Mutational analysis of a minibinder against an actinomycete DUF4258 protein

Target, a DUF4258 domain-containing protein from Actinomycetota: MDDKRLSGYPDGGVVIAESARKHGVSDEDMVHAARHAIAEVGQGDRVLLIGAGLDGSLLEVVVLDPDTDPVIIHAMALRPKFYAYLPWGR

Starting binder, 81 residues: MSDEEFKEEIRRLRDEAIEALRREFGEEAAEEFARAMPEDEFDDENSVFVAFGLILSQYEGSPRMREYRRRFRRIMRRRRQ

In silico complex, binder last:
């Protein structure tokens, strides 16, 4: 099984929806966080990816249709209330 | 699905999931879920997805909580249509 879902996306080829930009995260930061995610939660046609932007701060990123035509549809600073729910238990 | 229908479906699901968490996993689990899903965040469907995804993933061993996860998937699918 291919495990390179988001790490396989070209930096310049990732599609970003306008909804992903509404919280002020730059395109570069959200792509970096998605490509280097430290946590992944899939549900239905979407996946949540948690990773650091270029300055090292954690972002929550949602990708639609990750296995076919991936589109980043959401990105914002990871809300601290969710740290306790991360799958890796930090 | 309209914005108002989505918010109503999410509110119902949240309230039912809170009560189910309370019964199966206790008051603390229920209160944490309630705090993670305040009504003022229902306007942002992707923020709702993040909250439901993270919280419900903690309970994959519970058949009842898997039912709520399936219902959440159906709501999101209908919202996309």

The site on the target combines strand residues, including Q43, R46, L48 and V62, with a helix carrying K81, F82 and Y85. Nearby loops contribute H23, D45, D65 and R79. Binder helix 3 lies across this surface, flanked by contacts from helix 2, helix 4 and a loop.

All structures here are computed, so every effect on binding is a prediction and not a measurement. Each variant is compared with the template, the best design up to that point, which is initially the starting binder.

(1) A36->I enlarges a helix 2 residue whose backbone hydrogen-bonds to target K81. Predicted binding is essentially unchanged, and the template keeps A36. The isoleucine retains the hydrogen bond and packs against target K81, F82 and Y85, but binder I55 loses contact with Y85. The gain and the loss may cancel.

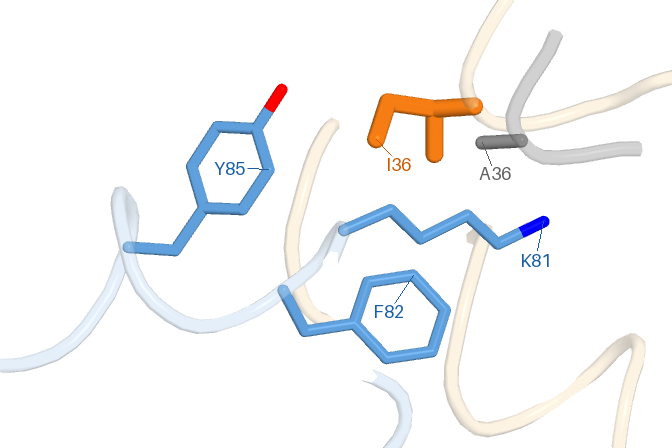
A36->I beside target K81, F82 and Y85, with the old side chain in gray, the new one in orange and target residues in blue. In every panel, a dashed line is a polar contact in that particular model; a bond that most other predictions lack is treated as absent in the text.

(2) F49->I replaces a helix 3 ring that rests against target Q43, R46, V47, L48 and V62. The variant is a poorer predicted binder and is set aside. Its placement on the target is too uncertain to assign contacts. Isoleucine is also hydrophobic, but it is probably too small to cover the same broad patch.

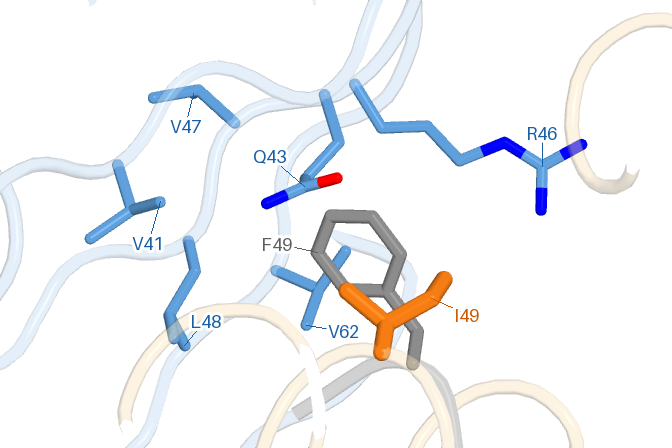
F49->I with target Q43, R46, V47, L48 and V62.

(3) R80->D reverses a charge in helix 4, where the arginine forms salt bridges with target D45 and D65 and lies against L64. This variant is predicted to bind far more weakly and is discarded. No reliable complex emerges. Aspartate cannot form those salt bridges and would probably be repelled by the acidic partners.

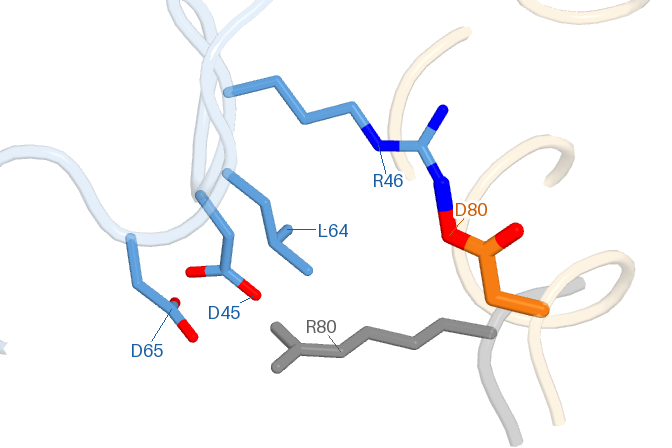
R80->D with target D45, R46, L64 and D65.

(4) R35->K exchanges basic residues at a helix 2 position that only grazes target K81. The modelled interface improves, and the variant becomes the template. Lysine is just as peripheral, and binder E32 loses its hydrogen bond to target Y85. The contacts do not explain the gain.

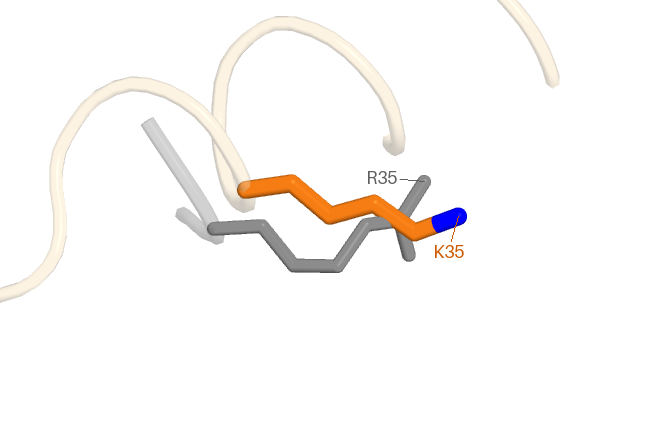
R35->K, with no target residue near enough to be drawn.

(5) S57->L puts a larger, nonpolar side chain at a helix 3 position in marginal contact with target V41. The variant is predicted to bind worse, so S57 stays. Leucine makes no firmer contact with V41, although binder R73 now packs against target Q43. Nothing in these contacts accounts for the decline.

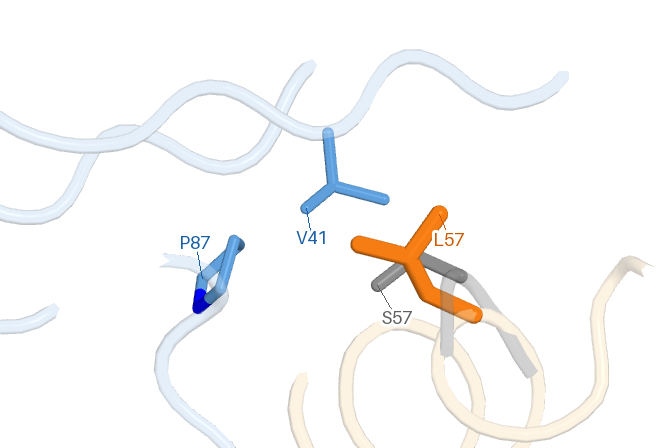
S57->L with target V41 and P87.

(6) F72->A removes a helix 4 ring that lies against target Q43. The result is a much poorer predicted binder, and the template is unchanged. The binder no longer has a well-defined position on the target. The ring may both cover Q43 and support the binder's own helix packing, roles a methyl group could not fill.

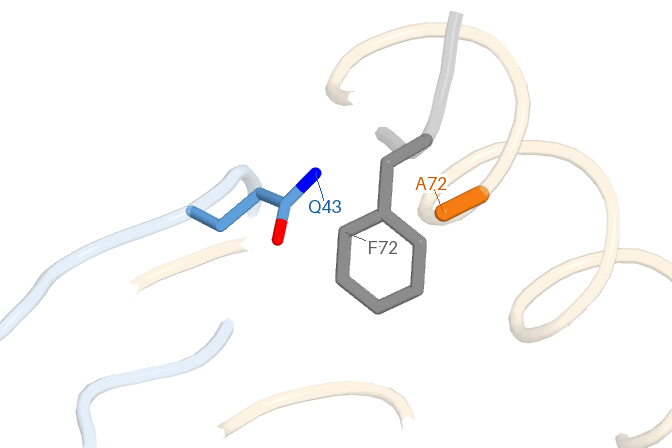
F72->A next to target Q43.

(7) E45->M removes the charge from a residue at the start of helix 3 that forms a salt bridge with target R46. The modelled interface deteriorates sharply, and the mutation is dropped. There is no dependable binding arrangement to inspect. Methionine offers length but cannot pair with arginine, so the lost charge is the likely cause.

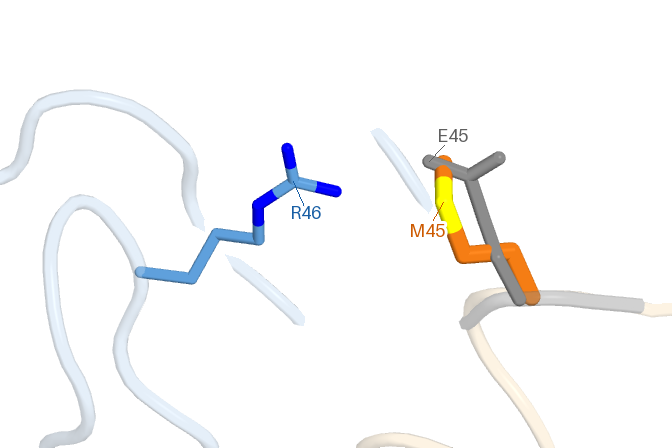
E45->M next to target R46.

(8) R80->M places a long, neutral side chain where the helix 4 arginine pairs with target D45 and D65 and touches L64. The variant is predicted to bind far worse and is not kept. Its docking is uncertain, as with aspartate. Because a neutral replacement also fares badly, repulsion alone seems insufficient as an explanation, and the salt bridges themselves probably matter.

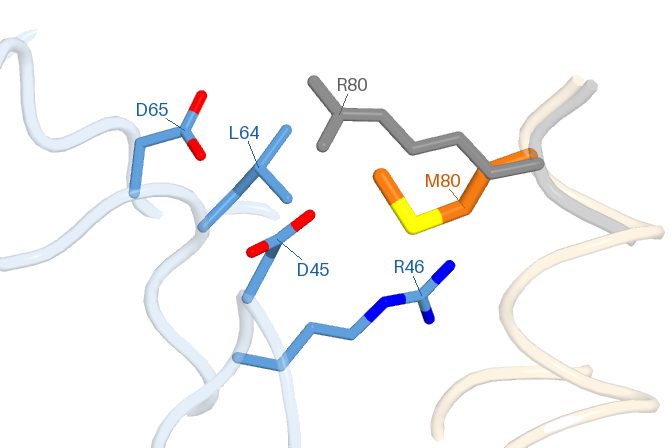
R80->M with target D45, R46, L64 and D65.

(9) V50->P alters a helix 3 residue seated against target L48, E60 and F82. Predicted binding is much weaker, so the template retains valine. Proline still meets L48 and F82 but not E60. Binder F49 loses contact with target V47, binder A51 with F82, and binder R69 with the G42 backbone. Binder E32 regains its hydrogen bond to Y85, and I55 reaches F82. Proline lacks a backbone NH and may distort the helix, which would explain these scattered shifts.

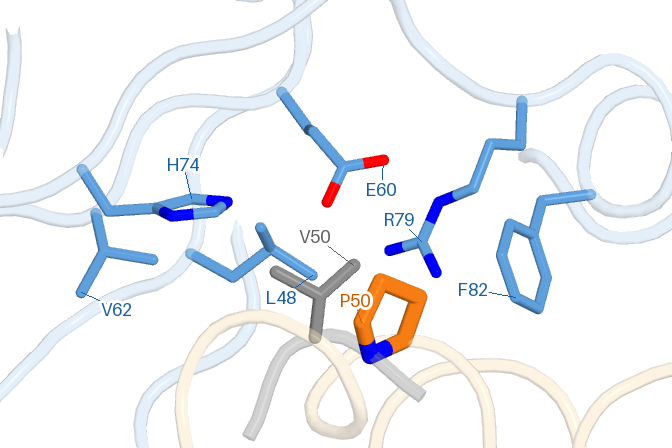
V50->P with target L48, E60, V62 and F82.

(10) V50->T swaps a methyl group for a hydroxyl on the valine that contacts target L48, E60 and F82. This variant is a far poorer predicted binder and is also dropped. It cannot be placed on the target with confidence. Threonine nearly matches valine in shape, which suggests a cost for burying a polar group beside L48 and F82. Together with the proline result, this points to a need for a nonpolar residue that preserves the helix.

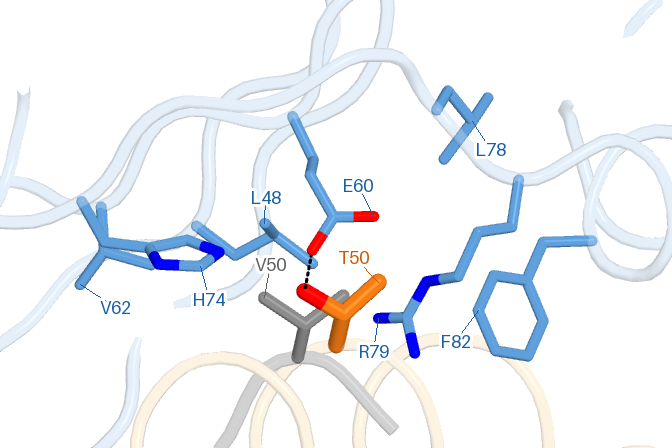
V50->T with target L48, E60, V62 and F82.

(11) S47->E lengthens and charges a helix 3 residue that hydrogen-bonds to target R79 through its backbone. The variant is predicted to bind more tightly and becomes the template. Glutamate keeps that bond, packs against target M76 and R79, and adds a salt bridge to R79. Binder R73 and R80 also gain packing against target Q43 and D45, respectively. Either the added reach or the charge could be responsible.

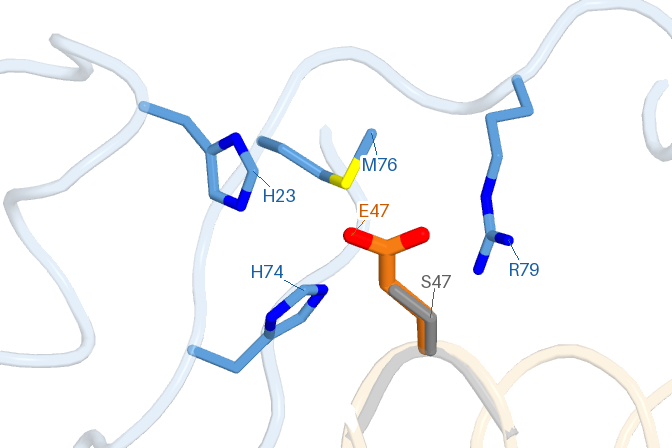
S47->E with target H23, H74, M76 and R79.

(12) N46->D turns an amide into an acid in helix 3, where the asparagine hydrogen-bonds to target R46 and packs against I73 and H74. The modelled interface deteriorates, and N46 is retained. Aspartate keeps only the H74 contact and forms no salt bridge with R46. This position may suit a neutral group that can donate as well as accept hydrogen bonds.

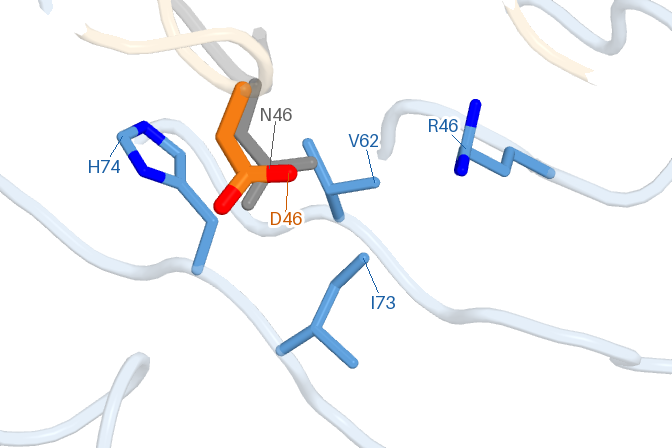
N46->D with target R46, V62, I73 and H74.

(13) E45->L substitutes a branched hydrocarbon for the helix 3 glutamate paired with target R46. The variant is predicted to bind much more weakly and is set aside. Leucine hardly reaches R46, and binder N46 loses its hydrogen bond to that arginine, although binder M76 now packs against it. As with methionine, nonpolar bulk appears unable to replace the acid.

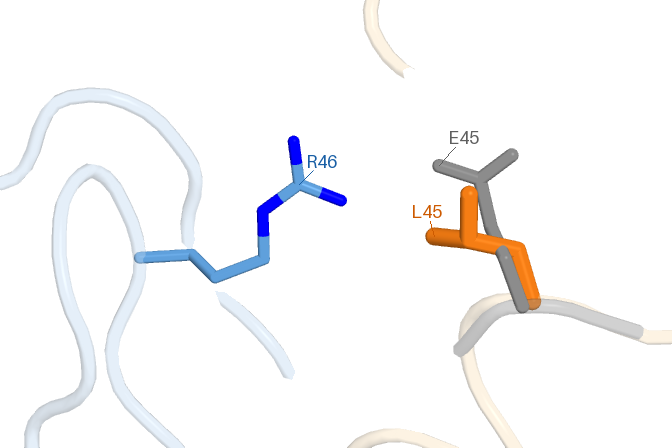
E45->L next to target R46.

(14) A17->V enlarges a helix 1 residue that has no consistent contact with the target. The variant is a better predicted binder and takes over as the template. Valine also stays clear of the target, so the interface offers no explanation. An indirect effect on packing within the binder is possible.

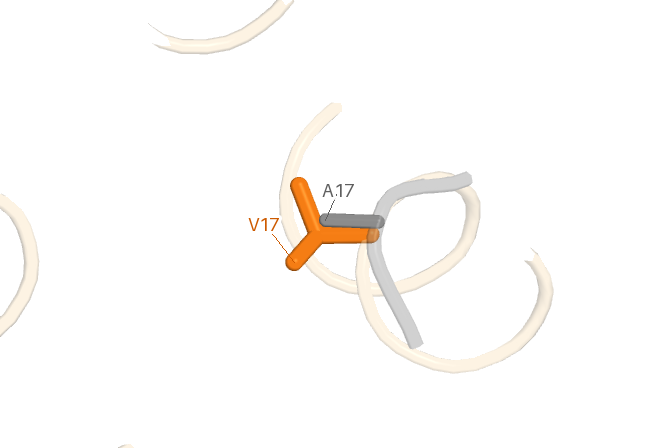
A17->V, with no target residue close enough to show.

(15) S57->L is applied to the updated template, in which the helix 3 serine packs against target V41. It is again predicted to bind worse and is not adopted. Leucine keeps the V41 contact, but binder L54 loses target Y85, and binder R69 loses its hydrogen bond to the G42 backbone. In both backgrounds the extra bulk gains no new partner, and here it may disturb neighbouring contacts.

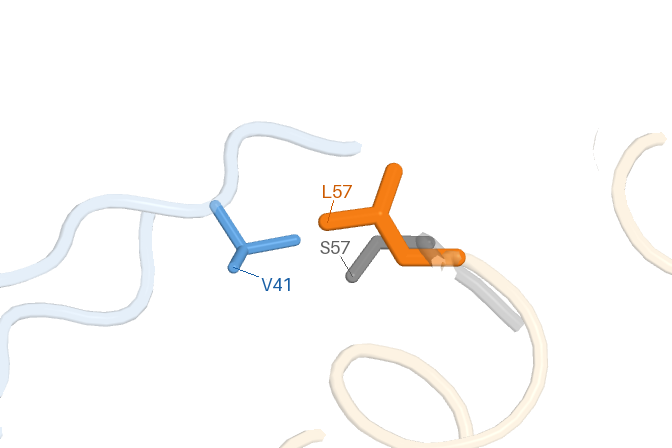
S57->L next to target V41.

(16) R73->D shortens a helix 4 residue that lies against target G44 and reverses its charge. The modelled interface improves, and this variant is the new template. Aspartate only skims target Q43, G44 and D45. Meanwhile, binder N46 trades its hydrogen bond to target R46 for one to the I73 backbone. A small change in how the binder sits may help, but the cause is unclear.

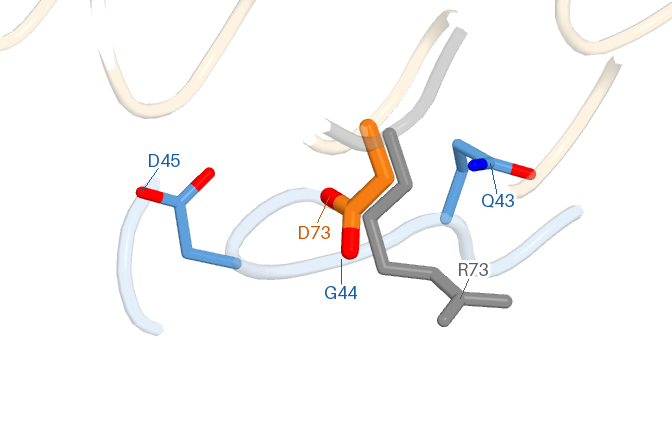
R73->D with target Q43, G44 and D45.

(17) E47->M neutralizes the helix 3 glutamate, which hydrogen-bonds to target H23, packs against M76 and R79, and holds R79 by a salt bridge and a backbone hydrogen bond. The variant is predicted to bind better and replaces the template. Methionine keeps the packing and the backbone bond, while binder D44 takes over hydrogen bonding to H23. Binder M76 gains contact with target R46, and binder D73 comes close to the like-charged target D45. The R79 salt bridge from position 47 thus appears dispensable, and a long nonpolar chain may fit better against target M76.

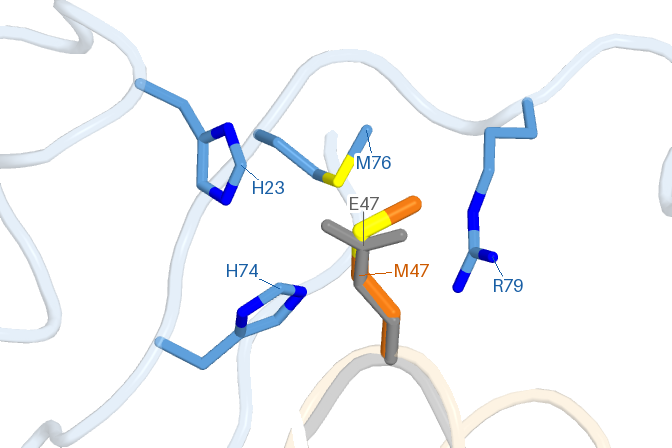
E47->M with target H23, H74, M76 and R79.

(18) M47->S restores the original residue in place of the methionine that packs against target M76 and R79 and bonds to R79 through its backbone. The variant is a poorer predicted binder, so M47 stays. Serine keeps only the backbone bond. Binder M76 loses contact with target R46, and binder D73 moves away from target D45. All three residues tested at position 47 make the backbone bond, so side-chain packing probably explains why serine trails the longer two.

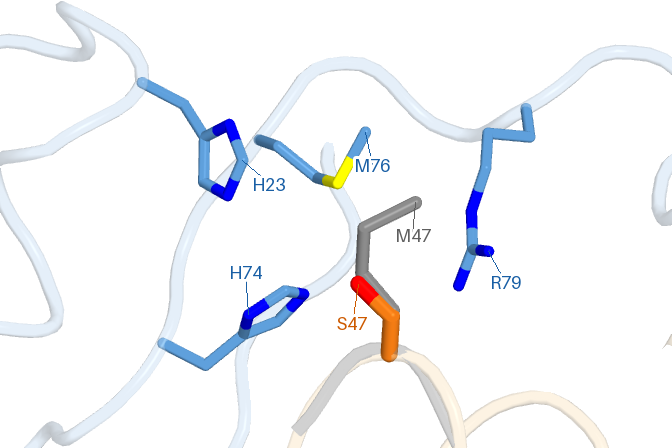
M47->S with target H23, H74, M76 and R79.

The best design overall is variant 17, which carries A17->V, R35->K, S47->M and R73->D. It is predicted to bind far better than the starting binder, and its interface is modelled with confidence.

Final binder: MSDEEFKEEIRRLRDEVIEALRREFGEEAAEEFAKAMPEDEFDDENMVFVAFGLILSQYEGSPRMREYRRRFDRIMRRRRQ

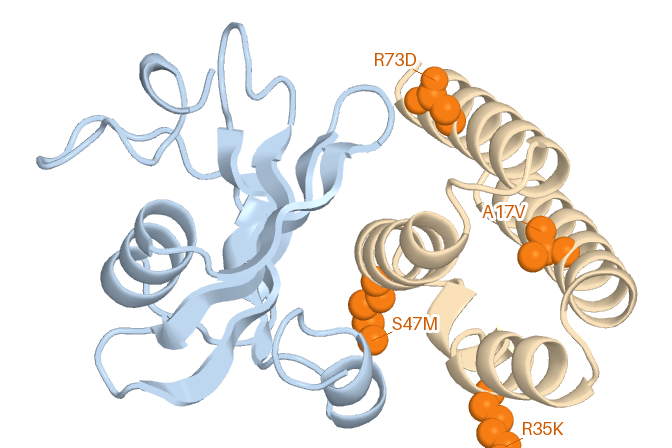
The final complex, with the target in pale blue, the binder in pale orange and side chains that differ from the start as orange spheres.

Against this target, the predictions favor a nonpolar face on helix 3. It needs a broad aromatic ring at binder position 49, over target L48 and V62, and a helix-compatible hydrophobic residue at 50, against L48 and F82. Position 47 does best with a long side chain against target M76 and R79, with methionine ahead of glutamate. In helix 4, F72 is favored against target Q43, and R80 against the acidic D45 and D65.

At the start of helix 3, the predictions favor a neutral amide at binder position 46 and glutamate at 45, although the latter's salt bridge to target R46 is not a steady feature of the final model. Binder E41 and D44 pair with basic target residues, and L54, I55 and Q58 cover target Y85, but these positions are untested. V17, K35 and D73 are favored without a clear explanation from the contacts.

The changes to avoid, according to the predictions, are loss of charge at binder positions 45 or 80, smaller side chains at 47, 49 or 72, proline or a polar group at 50, aspartate at 46 and leucine at 57.